The target is a C-type lectin-like protein from Hemiscylliidae.

Target sequence: MARRYCPSGFIYFGYCYKFVLEKKTWIDAELHCQHLSPGGHLASLHGMEQNNVLAEMIRNSQNKCAPIWIGLNDVHKEGTFQWSDGSASDFMYWMKGEPNNLDGTEHCGQILFENSVQWNDARCSSPLCFLCSYKLPSPCCE

Starting minibinder sequence: MTKEEFLAKLRAKGYRVSPKIDVSEAFVKEVVEFYDVPEEFDGEVELYVVADPKEPGTYYLLIFAKINGEFKPIAFEGDIN

The two are predicted to dock like this:
């Protein structure tokens, strides 16, 4: 039917992954993503290929907005990271030595370094650019 | 259309194509499950990121599957008209 559309982002297996160049705390970023579309959240990551796609995009366009928030957090239970969208924690790509919970205050996940999409835990109150995701409508009829 | 012809058409329309992104066996399985890949599939997939020349910050995945010894585009959501 219609071509799927995800401006300022990319489509990955039926989901739009959208960069937002506004700097927000983790919680405000999550709320922003939820307001973009029903079922929207900060993005979850489930494979190295997805991480490498992001790395390529960051290399080409968004250097000054790194690091960026993703949906990873342990705010409910320290040391147990979850995705805000409720998806399985089936892939981890922490930077060496992370998560380190610096000063006992780092509970939210970010992607570091423009050419590396390795993860770090960070203070949730830090204002950063962020990556939203939401499911796109199916192009086929039911 | 061959892979080379498809890439040439993209570049002629101003798209920029990334280097090939390494893929795992798990990714190949996900591709086969999500896309209707023909039985003649050889088990090889190539993944690229394609930058839209007219919408800064918009990117497309480009996936080729090797079918009967030849890579065919099976996923690209950009405008190729």

All structures and binding effects described here are predicted by computation, not measured in a laboratory.

Q: With the starting design as the reference, what does Y35Q, in a binder loop, do?

A: It is expected to reduce affinity. Tyr35 rests against target Phe13, whereas glutamine only grazes it, probably a poor substitute for contact between aromatic rings.

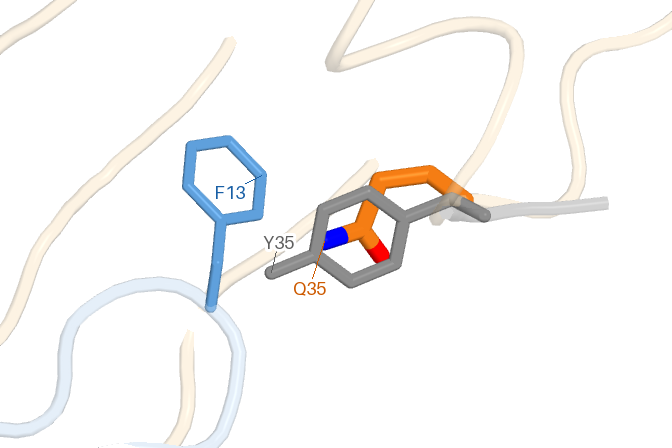
Y35Q beside target Phe13, with the old side chain gray, the new one orange and the target blue. Only one of the repeated predictions is pictured each time, with dashes for its possible hydrogen bonds; only those that persist from model to model count as bonds in the text.

Q: How does the loop change E77V fare?

A: Predicted affinity is about the same, so the reference stays. Binder Glu77 lies against target Arg4 and Ile11, while valine makes no lasting contact, suggesting that those interactions add little.

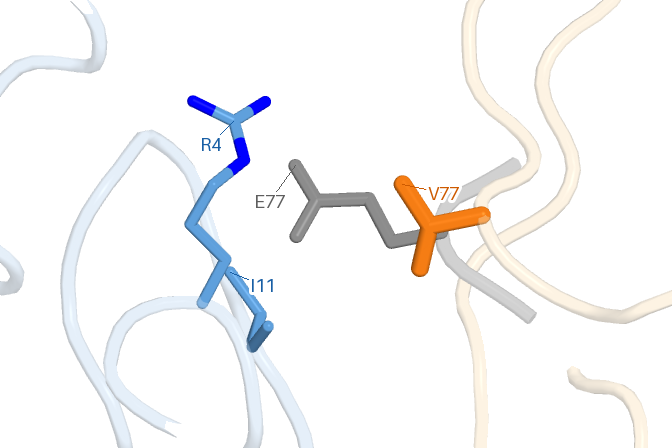
E77V with target Arg4 and Ile11.

Q: What follows from Y59M, in the binder's second strand?

A: The candidate ranks about level with the reference and is not kept. Methionine preserves both the packing against target Asn60 and Met57 and the backbone hydrogen bond with target Gly9. The aromatic ring appears dispensable here.

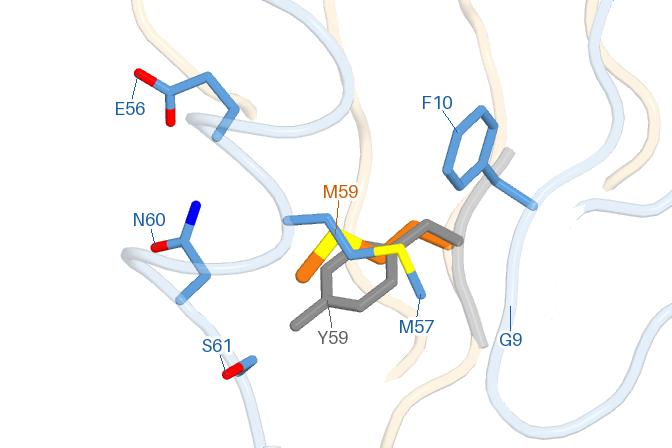
Y59M among target Gly9, Phe10, Glu56, Met57, Asn60 and Ser61.

Q: How does L47A, in the first strand, compare?

A: Predicted binding is weaker. Binder Leu47 only brushes target Glu49 and Val53, but its replacement affects other residues too: binder Ile21 loses target Asn52 and Val53, and binder Leu61 also loses Val53. Leucine may support these side chains in a way that small alanine cannot.

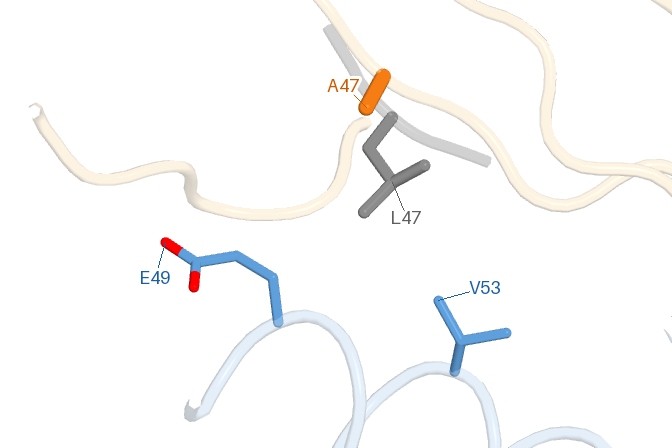
L47A near target Glu49 and Val53.

Q: What happens when F27Y adds a hydroxyl in the second helix?

A: Predicted affinity is higher, and this candidate becomes the reference. Tyr27 stays against target Phe13 and Glu49, though not Tyr12. Binder Leu47 gains contact with target Val53, while binder Val31 leaves Phe13. A ring with a polar tip may suit this partly aromatic, partly charged patch, but the contacts give no clear cause.

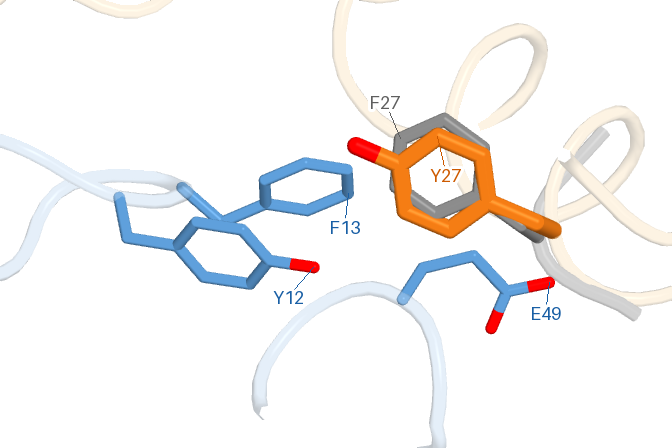
F27Y with target Tyr12, Phe13 and Glu49.

Q: With Tyr27 in place, what does F34I do in the same helix?

A: It ranks far worse. Isoleucine still meets target Phe13, as Phe34 does, but binder Leu47 loses target Val53. A branched side chain probably cannot reproduce the fit of a flat ring against Phe13.

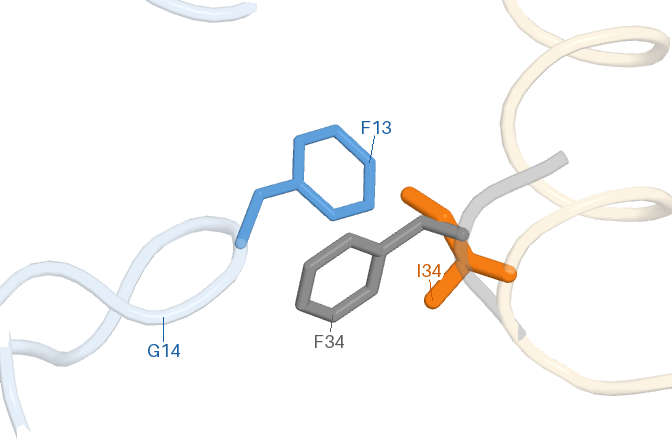
F34I beside target Phe13 and Gly14.

Q: What is the effect of S18N, in a binder loop?

A: Predicted binding is essentially unchanged, and Ser18 stays. Asparagine keeps the contact with target Glu56 and adds a hydrogen bond to it. Binder Tyr27, Tyr59 and Leu61 gain packing, but Gly57 and Thr58 lose their hydrogen bonds to the target backbone, and Val49 loses target Met57. Gains and losses may cancel.

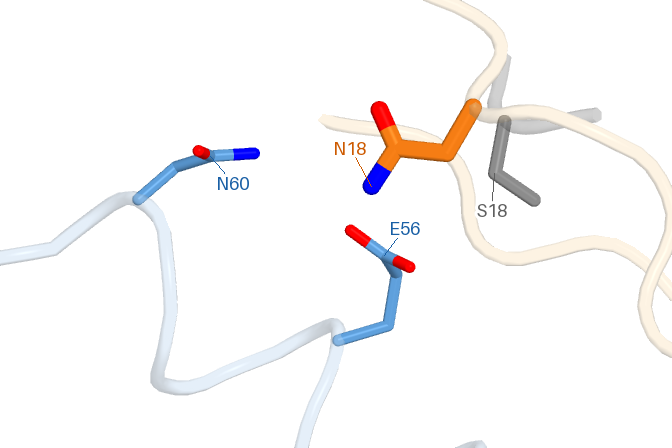
S18N with target Glu56 and Asn60.

Q: How does the second-helix change F34M rank?

A: It is far inferior by the score. Methionine also touches target Phe13, yet binder Leu47 and Val49 lose target Val53 and Met57, respectively. Together with the isoleucine result, this suggests that position 34 needs an aromatic shape as well as hydrophobicity.

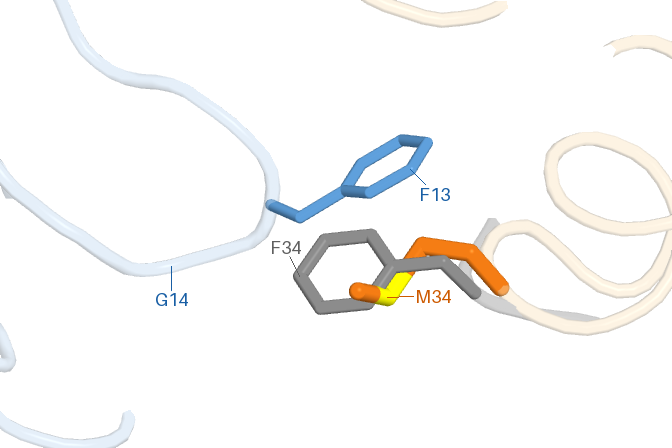
F34M beside target Phe13 and Gly14.

Q: What does Y27R do in that helix?

A: It is expected to reduce affinity sharply. Tyr27 sits against target Phe13 and Glu49, but with arginine the binder cannot be placed reliably. Although arginine could in principle pair with Glu49, the ring seems to matter more.

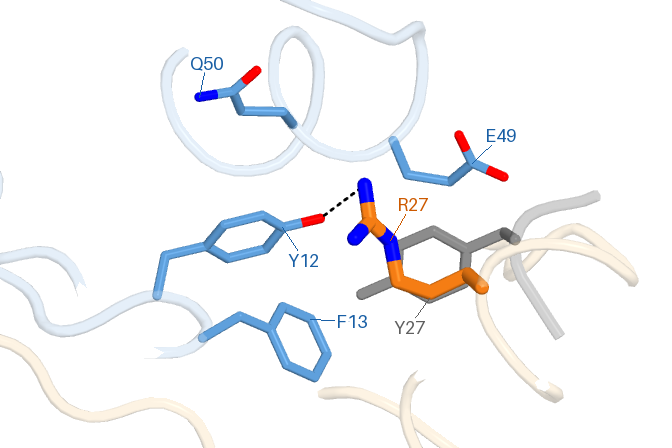
Y27R with target Tyr12, Phe13, Glu49 and Gln50.

Q: How does L61W, in the second strand, fare?

A: Predicted binding is much weaker. Binder Leu61 nestles against target Tyr12 and Val53, whereas the tryptophan candidate has no dependable binding arrangement. The larger side chain plausibly overfills the space.

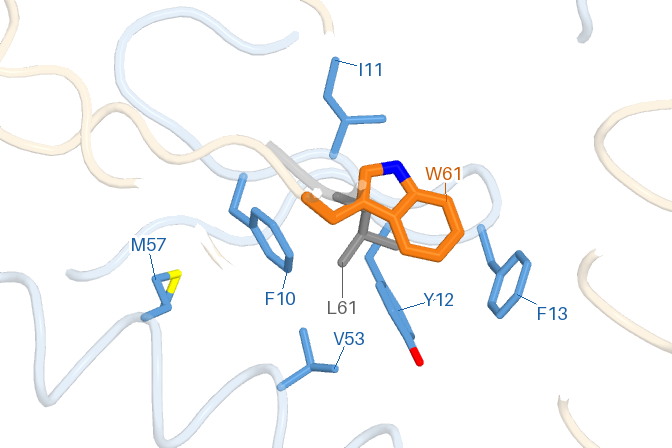
L61W among target Phe10, Ile11, Tyr12, Phe13, Val53 and Met57.

Q: What comes of V49D, in the first strand?

A: Predicted affinity is far lower. Binder Val49 contacts target Val53, Glu56 and Met57, and with aspartate the modelled complex becomes uncertain. Burying a negative charge beside hydrophobic residues and a glutamate is likely costly.

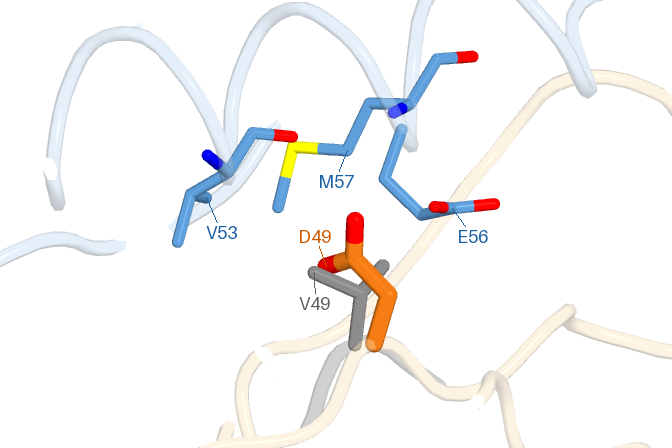
V49D, laid onto the reference pose, with target Val53, Glu56 and Met57.

Q: Where does Y27H, in the second helix, stand against the reference?

A: It ranks worse. Histidine retains target Phe13 and Glu49 and hydrogen-bonds to target Tyr12, and binder Val31 regains Phe13. However, binder Val23 and Leu47 lose target Glu49 and Val53, respectively. The smaller, more polar ring may support the surrounding packing less well.

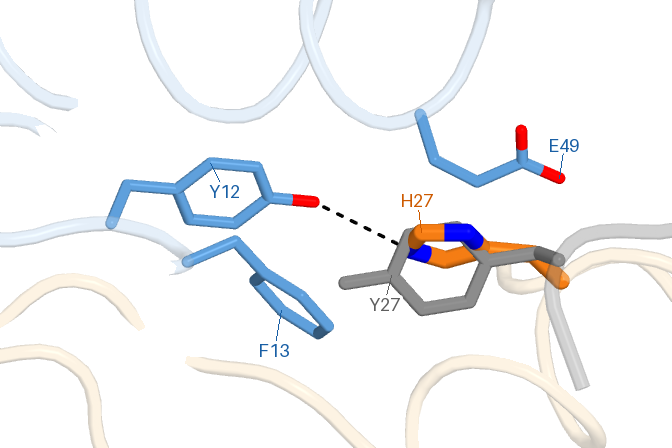
Y27H with target Tyr12, Phe13 and Glu49.

Q: What does the charge reversal K29E do in the second helix?

A: It is expected to enhance affinity, and it joins F27Y in the reference. Neither lysine nor glutamate makes steady contact with the target, so the effect is presumably indirect. Binder Arg16 gains a hydrogen bond to the backbone of target Asn60, while binder Tyr27 and Val49 gain packing on target Tyr12 and Phe10, respectively. These may outweigh binder Ile21 leaving target Asn52 and binder Leu61 leaving target Val53.

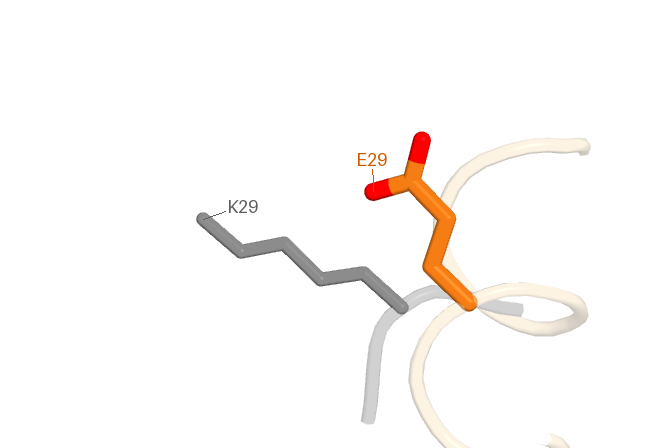
K29E, with no target residue close enough to be drawn.

Q: On this new reference, how does the first-strand change V49A fare?

A: It ranks far worse. Valine reaches target Phe10, Val53, Glu56 and Met57, while alanine merely skims Glu56. Binder Arg16 and Tyr27 also lose hydrogen bonds to the target, although Ile21, Glu30 and Val31 gain contacts. Taken with V49D, this points to a need for hydrophobic bulk.

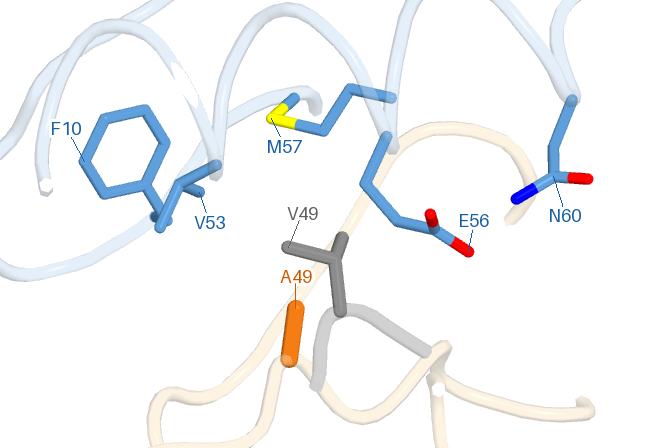
V49A among target Phe10, Val53, Glu56, Met57 and Asn60.

Q: What is the result of the loop change Y35N?

A: Predicted binding is weaker. Asparagine gives up tyrosine's contact with target Phe13. As with glutamine, a polar amide appears unable to replace the ring.

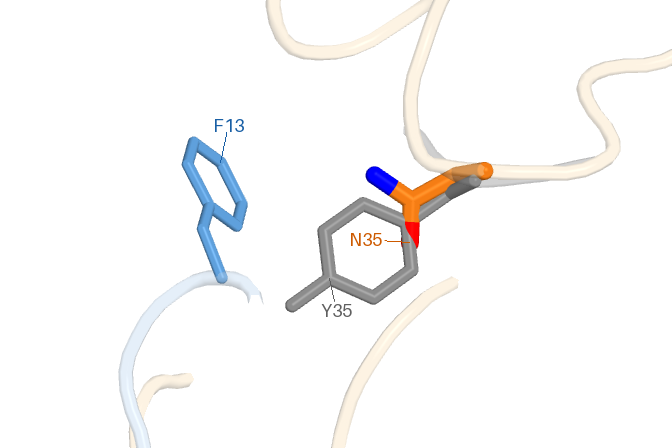
Y35N beside target Phe13.

Q: How does E77N, in a binder loop, compare?

A: The candidate is inferior by the score. Both residues make only glancing contact with target Arg3 and Ile11, and binder Tyr59 gains a hydrogen bond to the backbone of target Asn60. The contacts do not explain the decline, particularly as valine is tolerated here in the starting design.

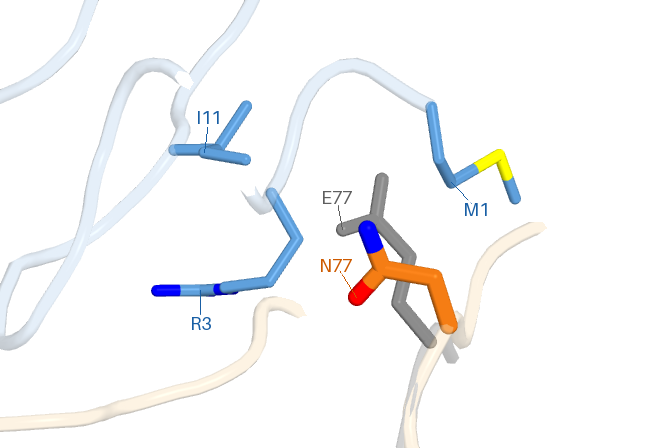
E77N with target Met1, Arg3 and Ile11.

The best design overall is F27Y+K29E, which ranks better than the start and has a confidently predicted interface.

Final sequence: MTKEEFLAKLRAKGYRVSPKIDVSEAYVEEVVEFYDVPEEFDGEVELYVVADPKEPGTYYLLIFAKINGEFKPIAFEGDIN

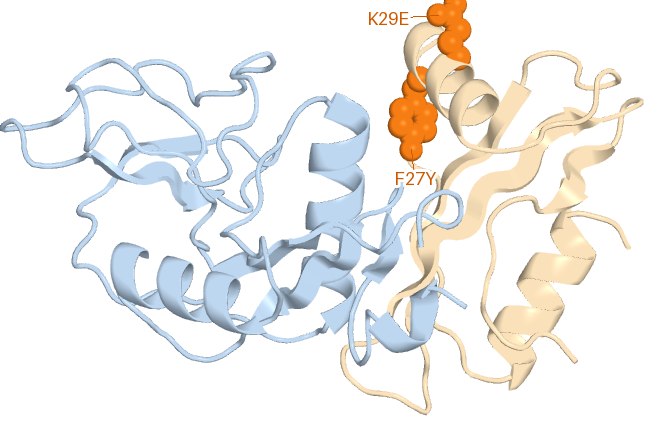
The final complex, with the target pale blue, the binder pale orange and the F27Y+K29E side chains as orange spheres.

Against this target, the predictions favor a binder that gathers aromatic rings around target Phe13. Tyrosine is the best residue tried at binder position 27, where it also hydrogen-bonds to target Tyr12 in the final model. Phenylalanine is favored at 34 and tyrosine at 35.

They also favor medium-sized hydrophobic side chains on the binder's strands: Leu47 and Val49 against the target helix around Val53, and Leu61 against target Phe10, Tyr12 and Phe13. Hydrogen bonds complete the modelled interface, linking binder Ser24 to target Glu49, binder Arg16 to target Asn60, and the backbone at binder positions 57 and 59 to target Gly9. Glutamate is preferred to lysine at binder position 29, while asparagine at 18 and methionine at 59 are tolerated.

The predictions argue against non-aromatic replacements at binder positions 27, 34 and 35, histidine at 27, alanine at 47 or 49, a negative charge at 49, tryptophan at 61 and asparagine at 77. Well-fitted aromatic and hydrophobic packing appears to count for more than an added hydrogen bond.